# A nanobody against small ribosomal subunit protein bS20

Target, bS20 from the Terrabacteria group: MPNIKSAIKRVKTNASANAQNSHTKSTMRTAVKKAENASLNNEENAKELLQSAIKQVDKAASKGLIHKNTAARKKAQLMKKA

Starting nanobody, numbered sequentially along the chain: QVQLQESGGGLVQAGGSLRLSCAASGRTFSIQQIGWFRQAPGTEREFVAAIIWSSGSTYYADSVKGRFTISIDKAKNTVYLQMNSLKPEDTAVYYCAALARPSSSYYGVYWGQGTQVTVSS

The predicted pose of the binder on its target:
């Protein structure tokens, strides 16, 4: 049986990973919304923001935080705005 | 960078089939995925299907699942959209677009000119 110290370490490690994963997903969602809004408003930096959004989608997918199908769909939505 | 040319559009009766082609040229080594999109008059452009260049993994809009098949011939740098069981609602201009990543810090989006598909009832 794993001891109490091993179980506590495992719980703390999972909580830290969950917090970072939530931040990574939130950053991606913000980047996507920002890029979509910039494109809708014909802002000068829209292309730069689309670059950043696509990069954040790929980051989330590479970490396994979103499914590859979800990543491909989000990138297709961003492609549509370009 | 990347050039895309669609072909294969036309007039077809409901229930019929068409196959669209999207021929890619230029810096095709950088292509990550090719998507098909469509736009009917008075509507927003909508996603139809996409394929991951390297793996061949495919994704479809719910409205076309089971009827449309996207595929790739890497030797010809060409992506196909097989459209079966066509409905008048499928009438639109169909565009292919490529998402390319020539470097770790840059993505480019390249569009074809479009091909008309008309499905008569």
């Amino acid at each position: 049986m794993p001891n109490i110290k091993s179980a506590i370490k495992r719980v703390k490690t999972n909580a830290s990973a969950n917090a970072q994963n939530s931040h990574t997903k939130s950053t991606m969602r913000t980047a996507v919304k920002k890029a979509e809004n910039a494109s809708l408003n014909n802002e000068e930096n829209a292309k730069e923001l689309l670059q950043s959004a696509i990069k954040q989608v790929d980051k989330a997918a590479s970490k396994g935080l979103i499914h590859k199908n979800t990543a491909a769909r989000k990138k297709a939505q961003l492609m549509k705005k370009a | 960078q990347v050039q895309l040319q669609e072909s294969g559009g036309g007039l077809v009766q409901a229930g019929g089939s068409l196959r669209l082609s999207c021929a890619a040229s230029g810096r095709t080594f950088s292509i990550q995925q090719i998507g098909w999109f469509r736009q009917a008059p008075g509507t927003e452009r909508e996603f139809v299907a996409a394929i991951i260049w390297s793996s061949g993994s495919t994704y479809y809009a719910d409205s076309v699942k089971g009827r449309f098949t996207i595929s790739i011939d890497k030797a010809k740098n060409t992506v196909y959209l097989q459209m079966n069981s066509l409905k008048p609602e499928d009438t639109a201009v169909y565009y292919c677009a490529a998402l390319a990543r020539p470097s770790s810090s840059y993505y480019g989006v390249y569009w074809g000119q479009g091909t008309q598909v008309t499905v008569s009832s």

All structures here, and all verdicts on whether binding rises, falls or holds, are computed rather than measured.

## The CDR2 and CDR3 loops

Q: Is Ser105Asp predicted to weaken or strengthen the binder's association with the target?

A: It weakens it greatly, so the starting design remains the parent sequence. Ser105, in CDR3, only grazes target Gln51, and the mutant has no reliable pose. So faint a contact does not explain the drop.

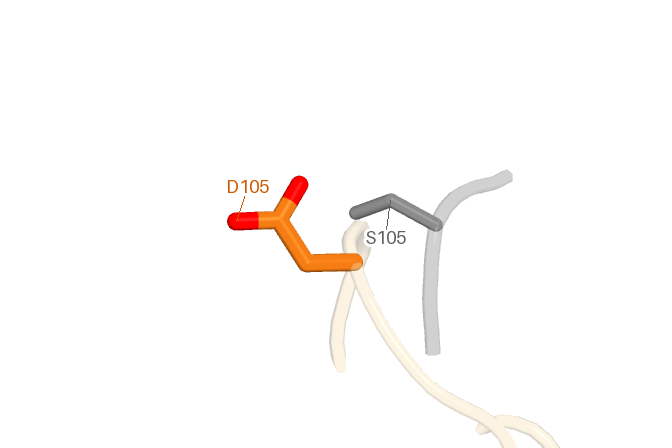
Ser105Asp overlaid on the parent pose, with the old side chain gray and the new one orange; target residues, blue in these views, are too distant to appear. Throughout, dashed lines are the polar contacts of just the one model drawn; the text goes by what most predictions agree on, which may be fewer bonds.

Q: True or false: would Ser57Trp + Ser105Asp boost predicted affinity?

A: True, and this mutant becomes the parent sequence. In CDR2, Ser57 has no lasting contact, whereas tryptophan reaches target Asn69. Asp105 forms a salt bridge with target Lys55, and binder Tyr107 now rests against target Asp58. Since Asp105 alone fares badly, the broad tryptophan ring probably makes the difference, by itself or by letting the charges pair.

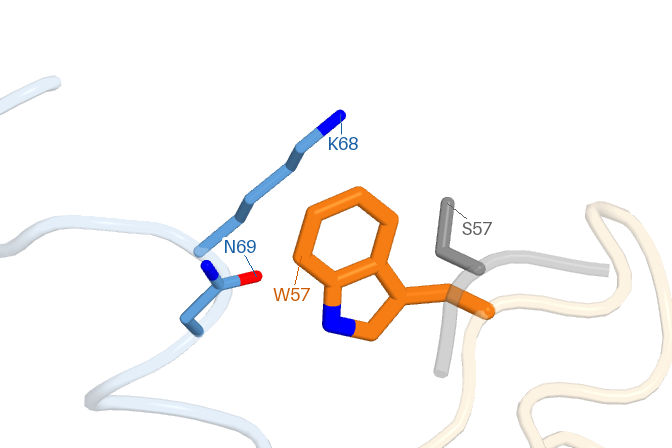
Ser57Trp beside target Lys68 and Asn69.

Q: Is Tyr59Leu + Tyr107Pro expected to hold the target as well as before?

A: No, far less well. Tyr59 hydrogen-bonds to the backbone of target Ala72 and lies against Ala72, Arg73 and Ala76. Tyr107 covers target Ile54, Lys55 and Asp58, hydrogen-bonds to Asp58, and bonds through its backbone to Gln51. No dependable pose remains, perhaps because both aromatic rings go and proline constrains the loop.

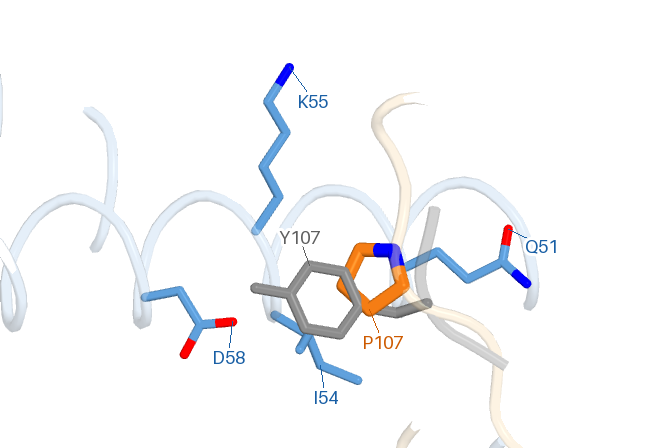
Tyr107Pro with target Gln51, Ile54, Lys55 and Asp58.

## Around target Met79 and the neighboring helical surface

Q: What does Gln33Thr + Tyr59His + Val109Gln do to computed affinity?

A: It lowers it sharply, leaving no trustworthy pose. In the parent sequence, CDR1's Gln33 hydrogen-bonds to target Ala72's backbone and touches Met79, while CDR3's Val109 sits against target Met79 and Ala82. Threonine has less reach, histidine offers a smaller ring, and glutamine brings polarity to a greasy patch. Any of these could be responsible.

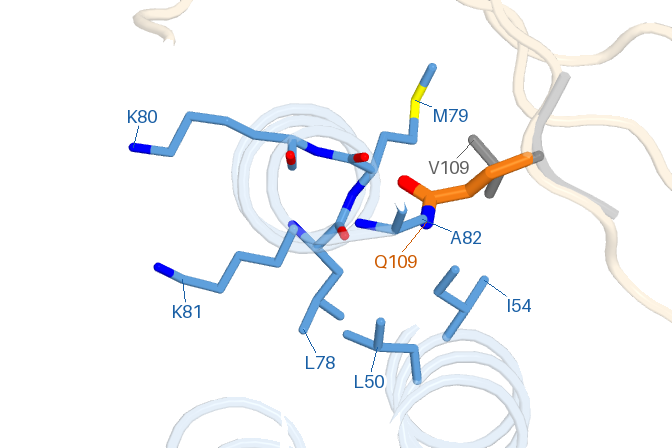
Val109Gln overlaid on the parent pose, near target Ile54, Met79 and Ala82.

Q: How does Gly35Arg + Leu99Thr + Val109Leu change predicted affinity?

A: It probably lowers it a great deal. Binder Gly35 just brushes target Met79, and Leu99 nestles among target Ile54, Lys75 and Met79. The mutant has no convincing pose. Threonine would supply less hydrophobic surface, while arginine and the larger leucine at 109 might crowd Met79.

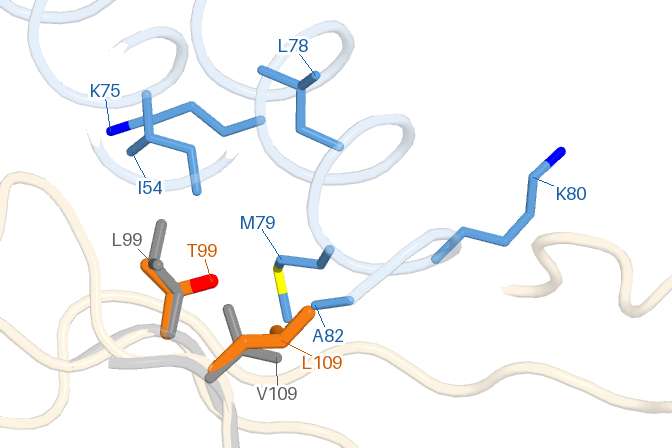
Val109Leu and Leu99Thr overlaid on the parent pose, near target Ile54, Lys75, Met79 and Ala82.

Q: Does Gly35Ser + Tyr107Ile weaken or strengthen the modelled association?

A: It weakens it. Ser35 makes closer contact with target Met79, and Ile107 keeps the backbone bond to target Gln51 while touching Gln51, Ile54 and Lys55. However, position 107 loses target Asp58, and binder Asp105 loses its salt bridge. Those losses plausibly outweigh the added packing.

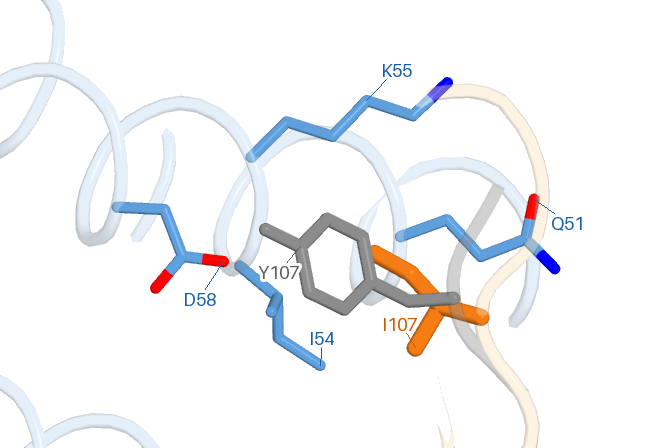
Tyr107Ile with target Gln51, Ile54, Lys55 and Asp58.

Q: True or false: would Tyr59Val + Ala97Tyr raise computed affinity?

A: False; it falls steeply, and the binder shifts position. Val59 meets target Val11 instead of the Ala72 patch. Ala97 only skims target Met79, but Tyr97 lands on Ile8. Binder Gln33 loses target Ala72 and Met79, and framework Phe37 leaves target Lys80. Removing one ring and adding another apparently spoils the original fit.

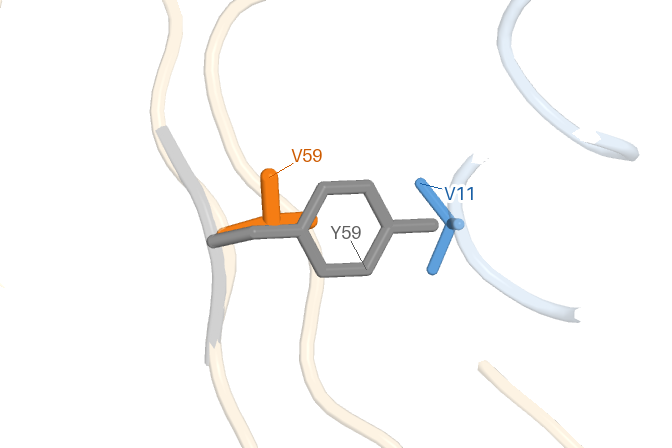
Tyr59Val near target Val11, with the parent binder overlaid on the mutant's pose.

## The loops facing target Gln51 to Lys75

Q: Should Tyr59Trp + Asp105Glu + Tyr107Gln hold on as well as the parent sequence in the model?

A: No, much less well, and no credible pose emerges. Tryptophan keeps a ring for the target's Ala72 patch, and glutamate keeps a charge for Lys55, though on a longer arm. Glutamine removes the ring covering target Ile54, making it a plausible but unproven culprit.

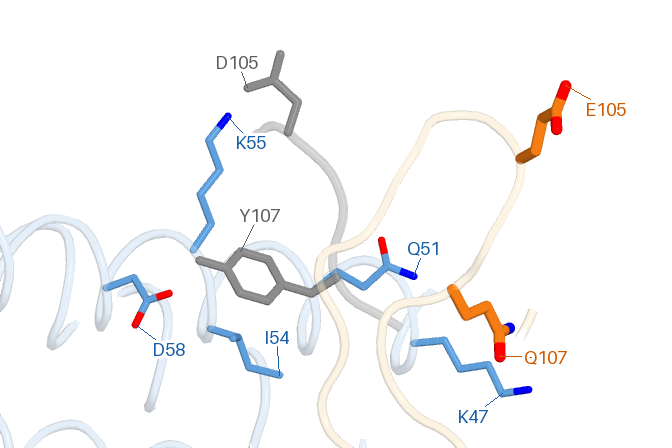
Tyr107Gln and Asp105Glu overlaid on the parent pose, near target Gln51, Ile54, Lys55 and Asp58.

Q: What does Gln32Asn + Tyr106Gly do to predicted affinity?

A: It lowers it considerably. Asn32, in CDR1, retains glutamine's hydrogen bond to target Lys75, but Gly106 gives up tyrosine's contact with target Gln51. Binder Arg101 and Asp105 lose their salt bridges to target Asp58 and Lys55, and Tyr107 loses its backbone bond to Gln51. CDR3 seems to loosen in this combination.

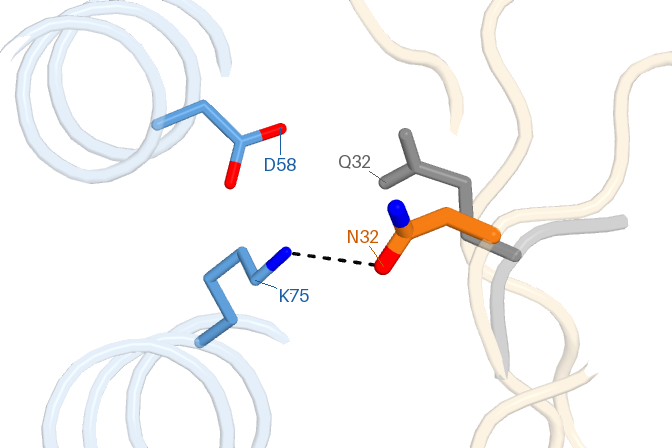
Gln32Asn with target Asp58 and Lys75.

Q: How does Trp57Ile change expected affinity?

A: It probably lowers it substantially. With isoleucine replacing the ring that rests on target Asn69, the binder finds no reliable pose. This lone swap suggests that the position needs tryptophan's reach or flat face, beyond simple hydrophobicity.

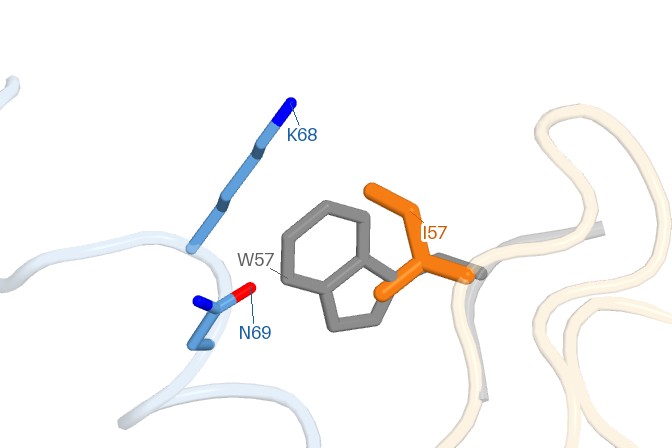
Trp57Ile overlaid on the parent pose, beside target Lys68 and Asn69.

Q: Is Tyr107Phe predicted to weaken or strengthen the association?

A: It weakens it. Phenylalanine preserves the packing against target Ile54, Lys55 and Asp58 and the backbone bond to Gln51, but lacks the hydroxyl that bonds to Asp58. That bond appears useful in this parent sequence.

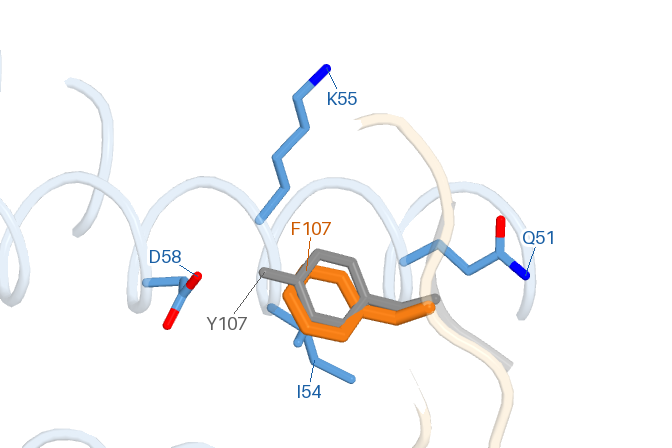
Tyr107Phe with target Gln51, Ile54, Lys55 and Asp58.

Q: True or false: would Tyr59Trp + Tyr106Gly + Tyr107Phe boost modelled affinity?

A: True, and all three swaps pass into the parent sequence. Trp59 covers target Ala72, Arg73 and Ala76 without tyrosine's hydrogen bond. Gly106 lets go of target Gln51, while Phe107 settles against Leu50, Gln51 and Ile54, keeping its backbone bond. Binder Asp105 loses its salt bridge.

Each swap has appeared in a poorer mutant, so context matters. Perhaps flexible glycine lets phenylalanine find a more hydrophobic seat while tryptophan broadens the CDR2 contact.

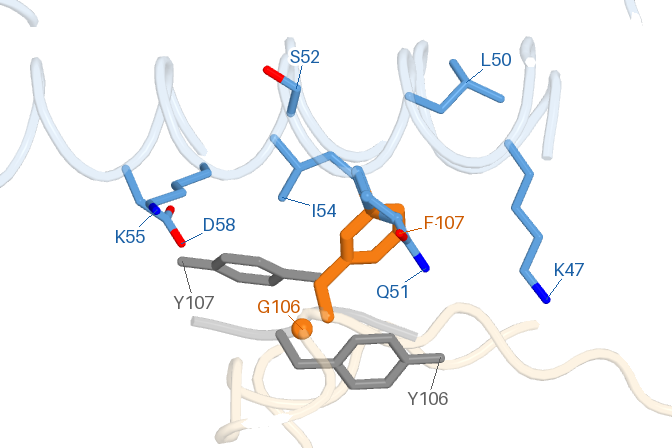
Tyr107Phe and Tyr106Gly near target Leu50, Gln51, Ile54 and Lys55.

## The Met79 pocket and CDR3

Q: Is Ala97Asp + Phe107Asn expected to hold on as well as before?

A: No, far less well, with no dependable pose. Aspartate puts a charge where alanine skims target Met79, and asparagine removes the ring from target Leu50 and Ile54. Both swaps seem poorly suited to nonpolar neighbors.

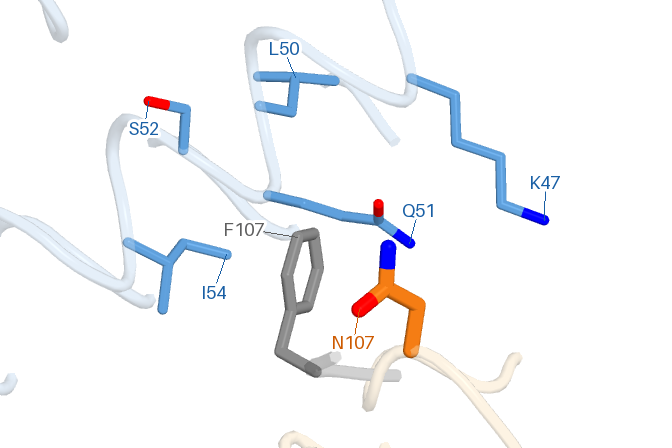
Phe107Asn overlaid on the parent pose, near target Leu50, Gln51 and Ile54.

Q: What does Gln33Asn + Gly35Pro + Leu99Thr do to computed affinity?

A: It lowers it drastically, and the pose becomes uncertain. All three positions border target Met79. Asparagine may fall short of target Ala72's backbone, proline may distort the binder's strand, and threonine would fill less of the space by target Ile54 and Lys75. Their effects cannot be separated.

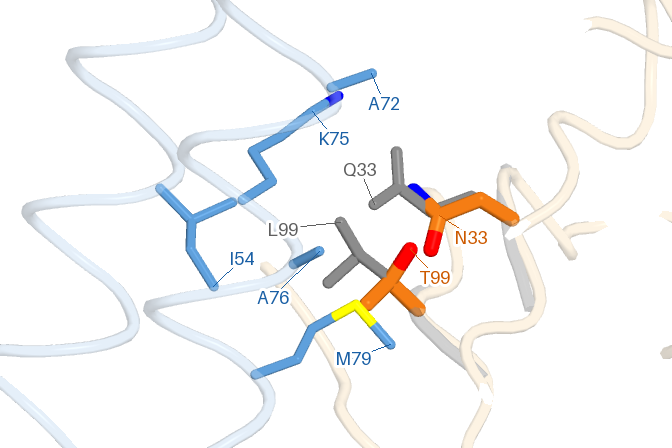
Gln33Asn and Leu99Thr overlaid on the parent pose, near target Ile54, Ala72, Lys75 and Met79.

Q: How does Gly35Arg alone change predicted affinity?

A: It probably lowers it severely, leaving no convincing pose. Glycine's faint contact with target Met79 need not mean there is spare room. Serine fits there in an earlier model, but long, charged arginine likely crowds the site.

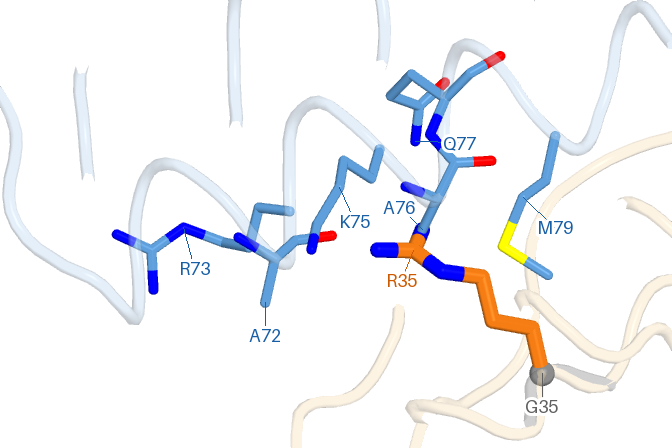
Gly35Arg overlaid on the parent pose, near target Lys75, Ala76 and Met79.

Q: Does Pro102Leu weaken or strengthen the computed association?

A: It strengthens it, and Leu102 joins the parent sequence. Neither residue at this CDR3 position touches the target consistently, yet binder Asp105 regains its salt bridge with target Lys55. Phe107 now lies against target Ile54, Lys55 and Asp58. The benefit is presumably indirect, with the loop resettling once proline's constraint is gone.

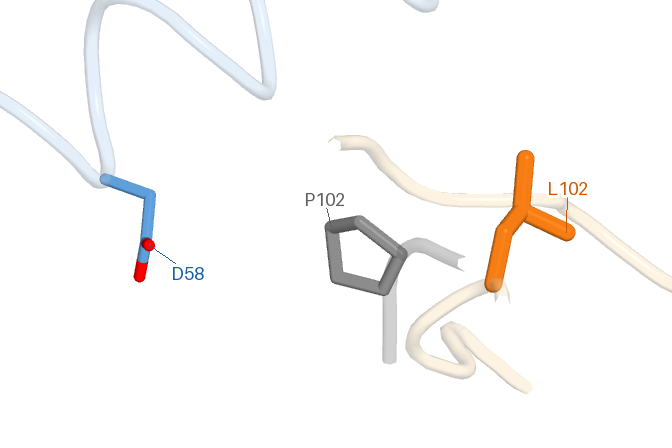
Pro102Leu near target Asp58.

Q: True or false: would Ala97Tyr + Leu99Trp + Phe107Asn raise predicted affinity?

A: False; it drops heavily, and no credible pose is found. Bulky rings at 97 and 99 may overfill the space around target Met79, while asparagine cannot replace phenylalanine's cover over target Ile54 and Lys55.

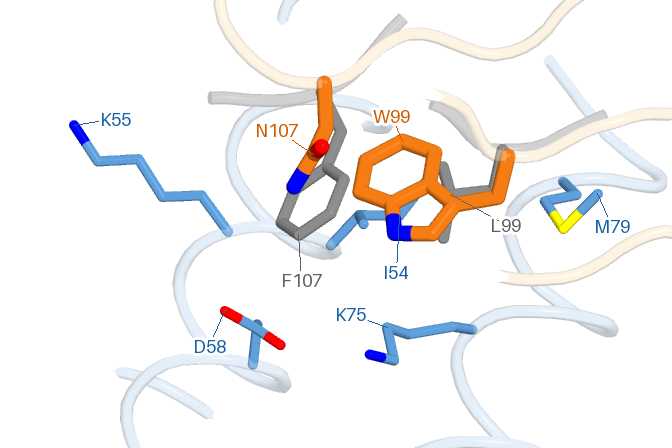
Leu99Trp and Phe107Asn overlaid on the parent pose, near target Ile54, Lys55, Lys75 and Met79.

## The edges and the Met79 patch

Q: Is Trp57Thr + Ala98Met + Asp105Glu expected to hold on as well as before?

A: No, it holds less well. Trp57 now spans target Asn69 and Arg73, whereas threonine hardly reaches Asn69. Met98, like alanine, only grazes target Met79. Glu105 trades the salt bridge with target Lys55 for a backbone hydrogen bond.

Binder Gln33 and Ile52 gain packing on target Ala72, but framework Arg45 loses its bond to target Lys80's backbone, and Phe47 leaves target Ala76. The missing ring and charge pair are likely contributors to the decline.

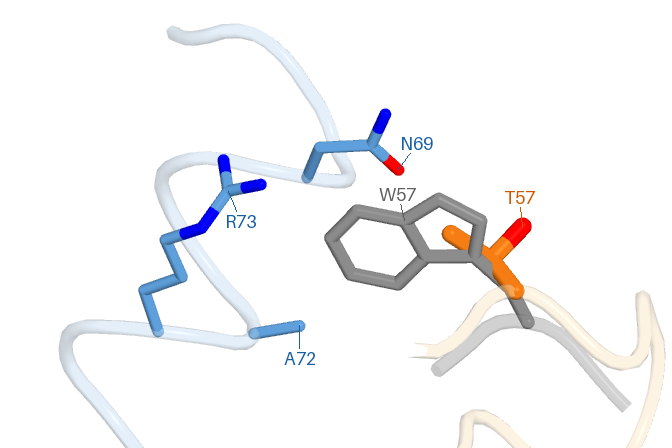
Trp57Thr with target Asn69, Ala72 and Arg73.

Q: What does Ala97Met + Val109Phe do to modelled affinity?

A: It lowers it sharply, without a trustworthy pose. Both swaps stay hydrophobic but add bulk, where Ala97 skims target Met79 and Val109 fits against Met79 and Ala82. Size is the likely problem.

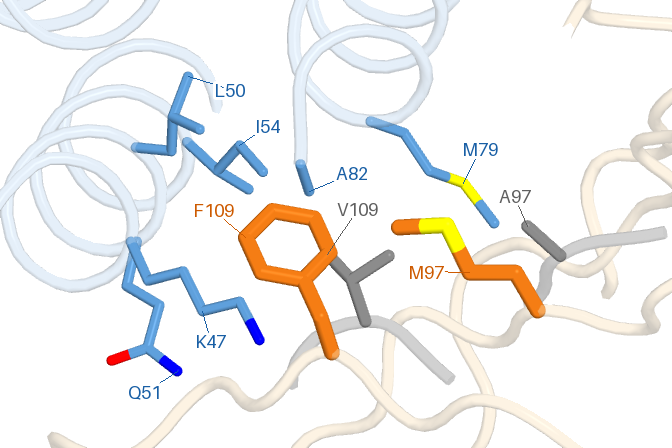
Val109Phe and Ala97Met near target Ile54, Met79 and Ala82.

## The whole interface

The best design carries Ser57Trp + Tyr59Trp + Pro102Leu + Ser105Asp + Tyr106Gly + Tyr107Phe. It is predicted to bind far better than the starting design, with a confidently modelled interface.

Final sequence: QVQLQESGGGLVQAGGSLRLSCAASGRTFSIQQIGWFRQAPGTEREFVAAIIWSSGWTWYADSVKGRFTISIDKAKNTVYLQMNSLKPEDTAVYYCAALARLSSDGFGVYWGQGTQVTVSS

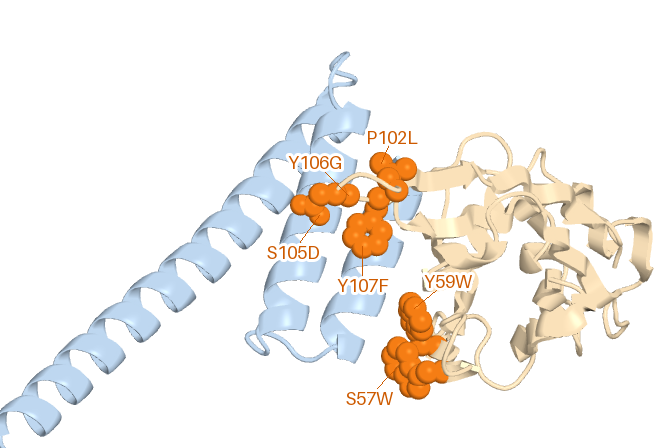
The final complex, with the target pale blue, the binder pale orange and the changed side chains as orange spheres.

The predictions favor large aromatic side chains in CDR2: Trp57 over target Asn69 and Arg73, and Trp59 over target Ala72 and Arg73. In CDR3 they favor a ring at 107 against target Ile54 and Lys55, with Arg101 and Asp105 pairing with target Asp58 and Lys55. Leu102 appears to help through loop shape. Asp105, Gly106 and Phe107 are favored only in the right combinations.

Around target Met79, the favored residues are hydrophobic Leu99 and Val109, with small Gly35 and Ala97 alongside. CDR1's Gln32 and Gln33 supply hydrogen bonds to target Lys75 and Ala72. Framework Phe37, Arg45 and Trp111 meet target Lys80, and Phe47 meets target Ala76, though these framework positions are untested.

The predictions argue against shrinking the binder's rings at 57, 59 or 107, and against adding bulk or charge beside target Met79. Much of that evidence comes from combined swaps, so it says more about each patch than about any single residue.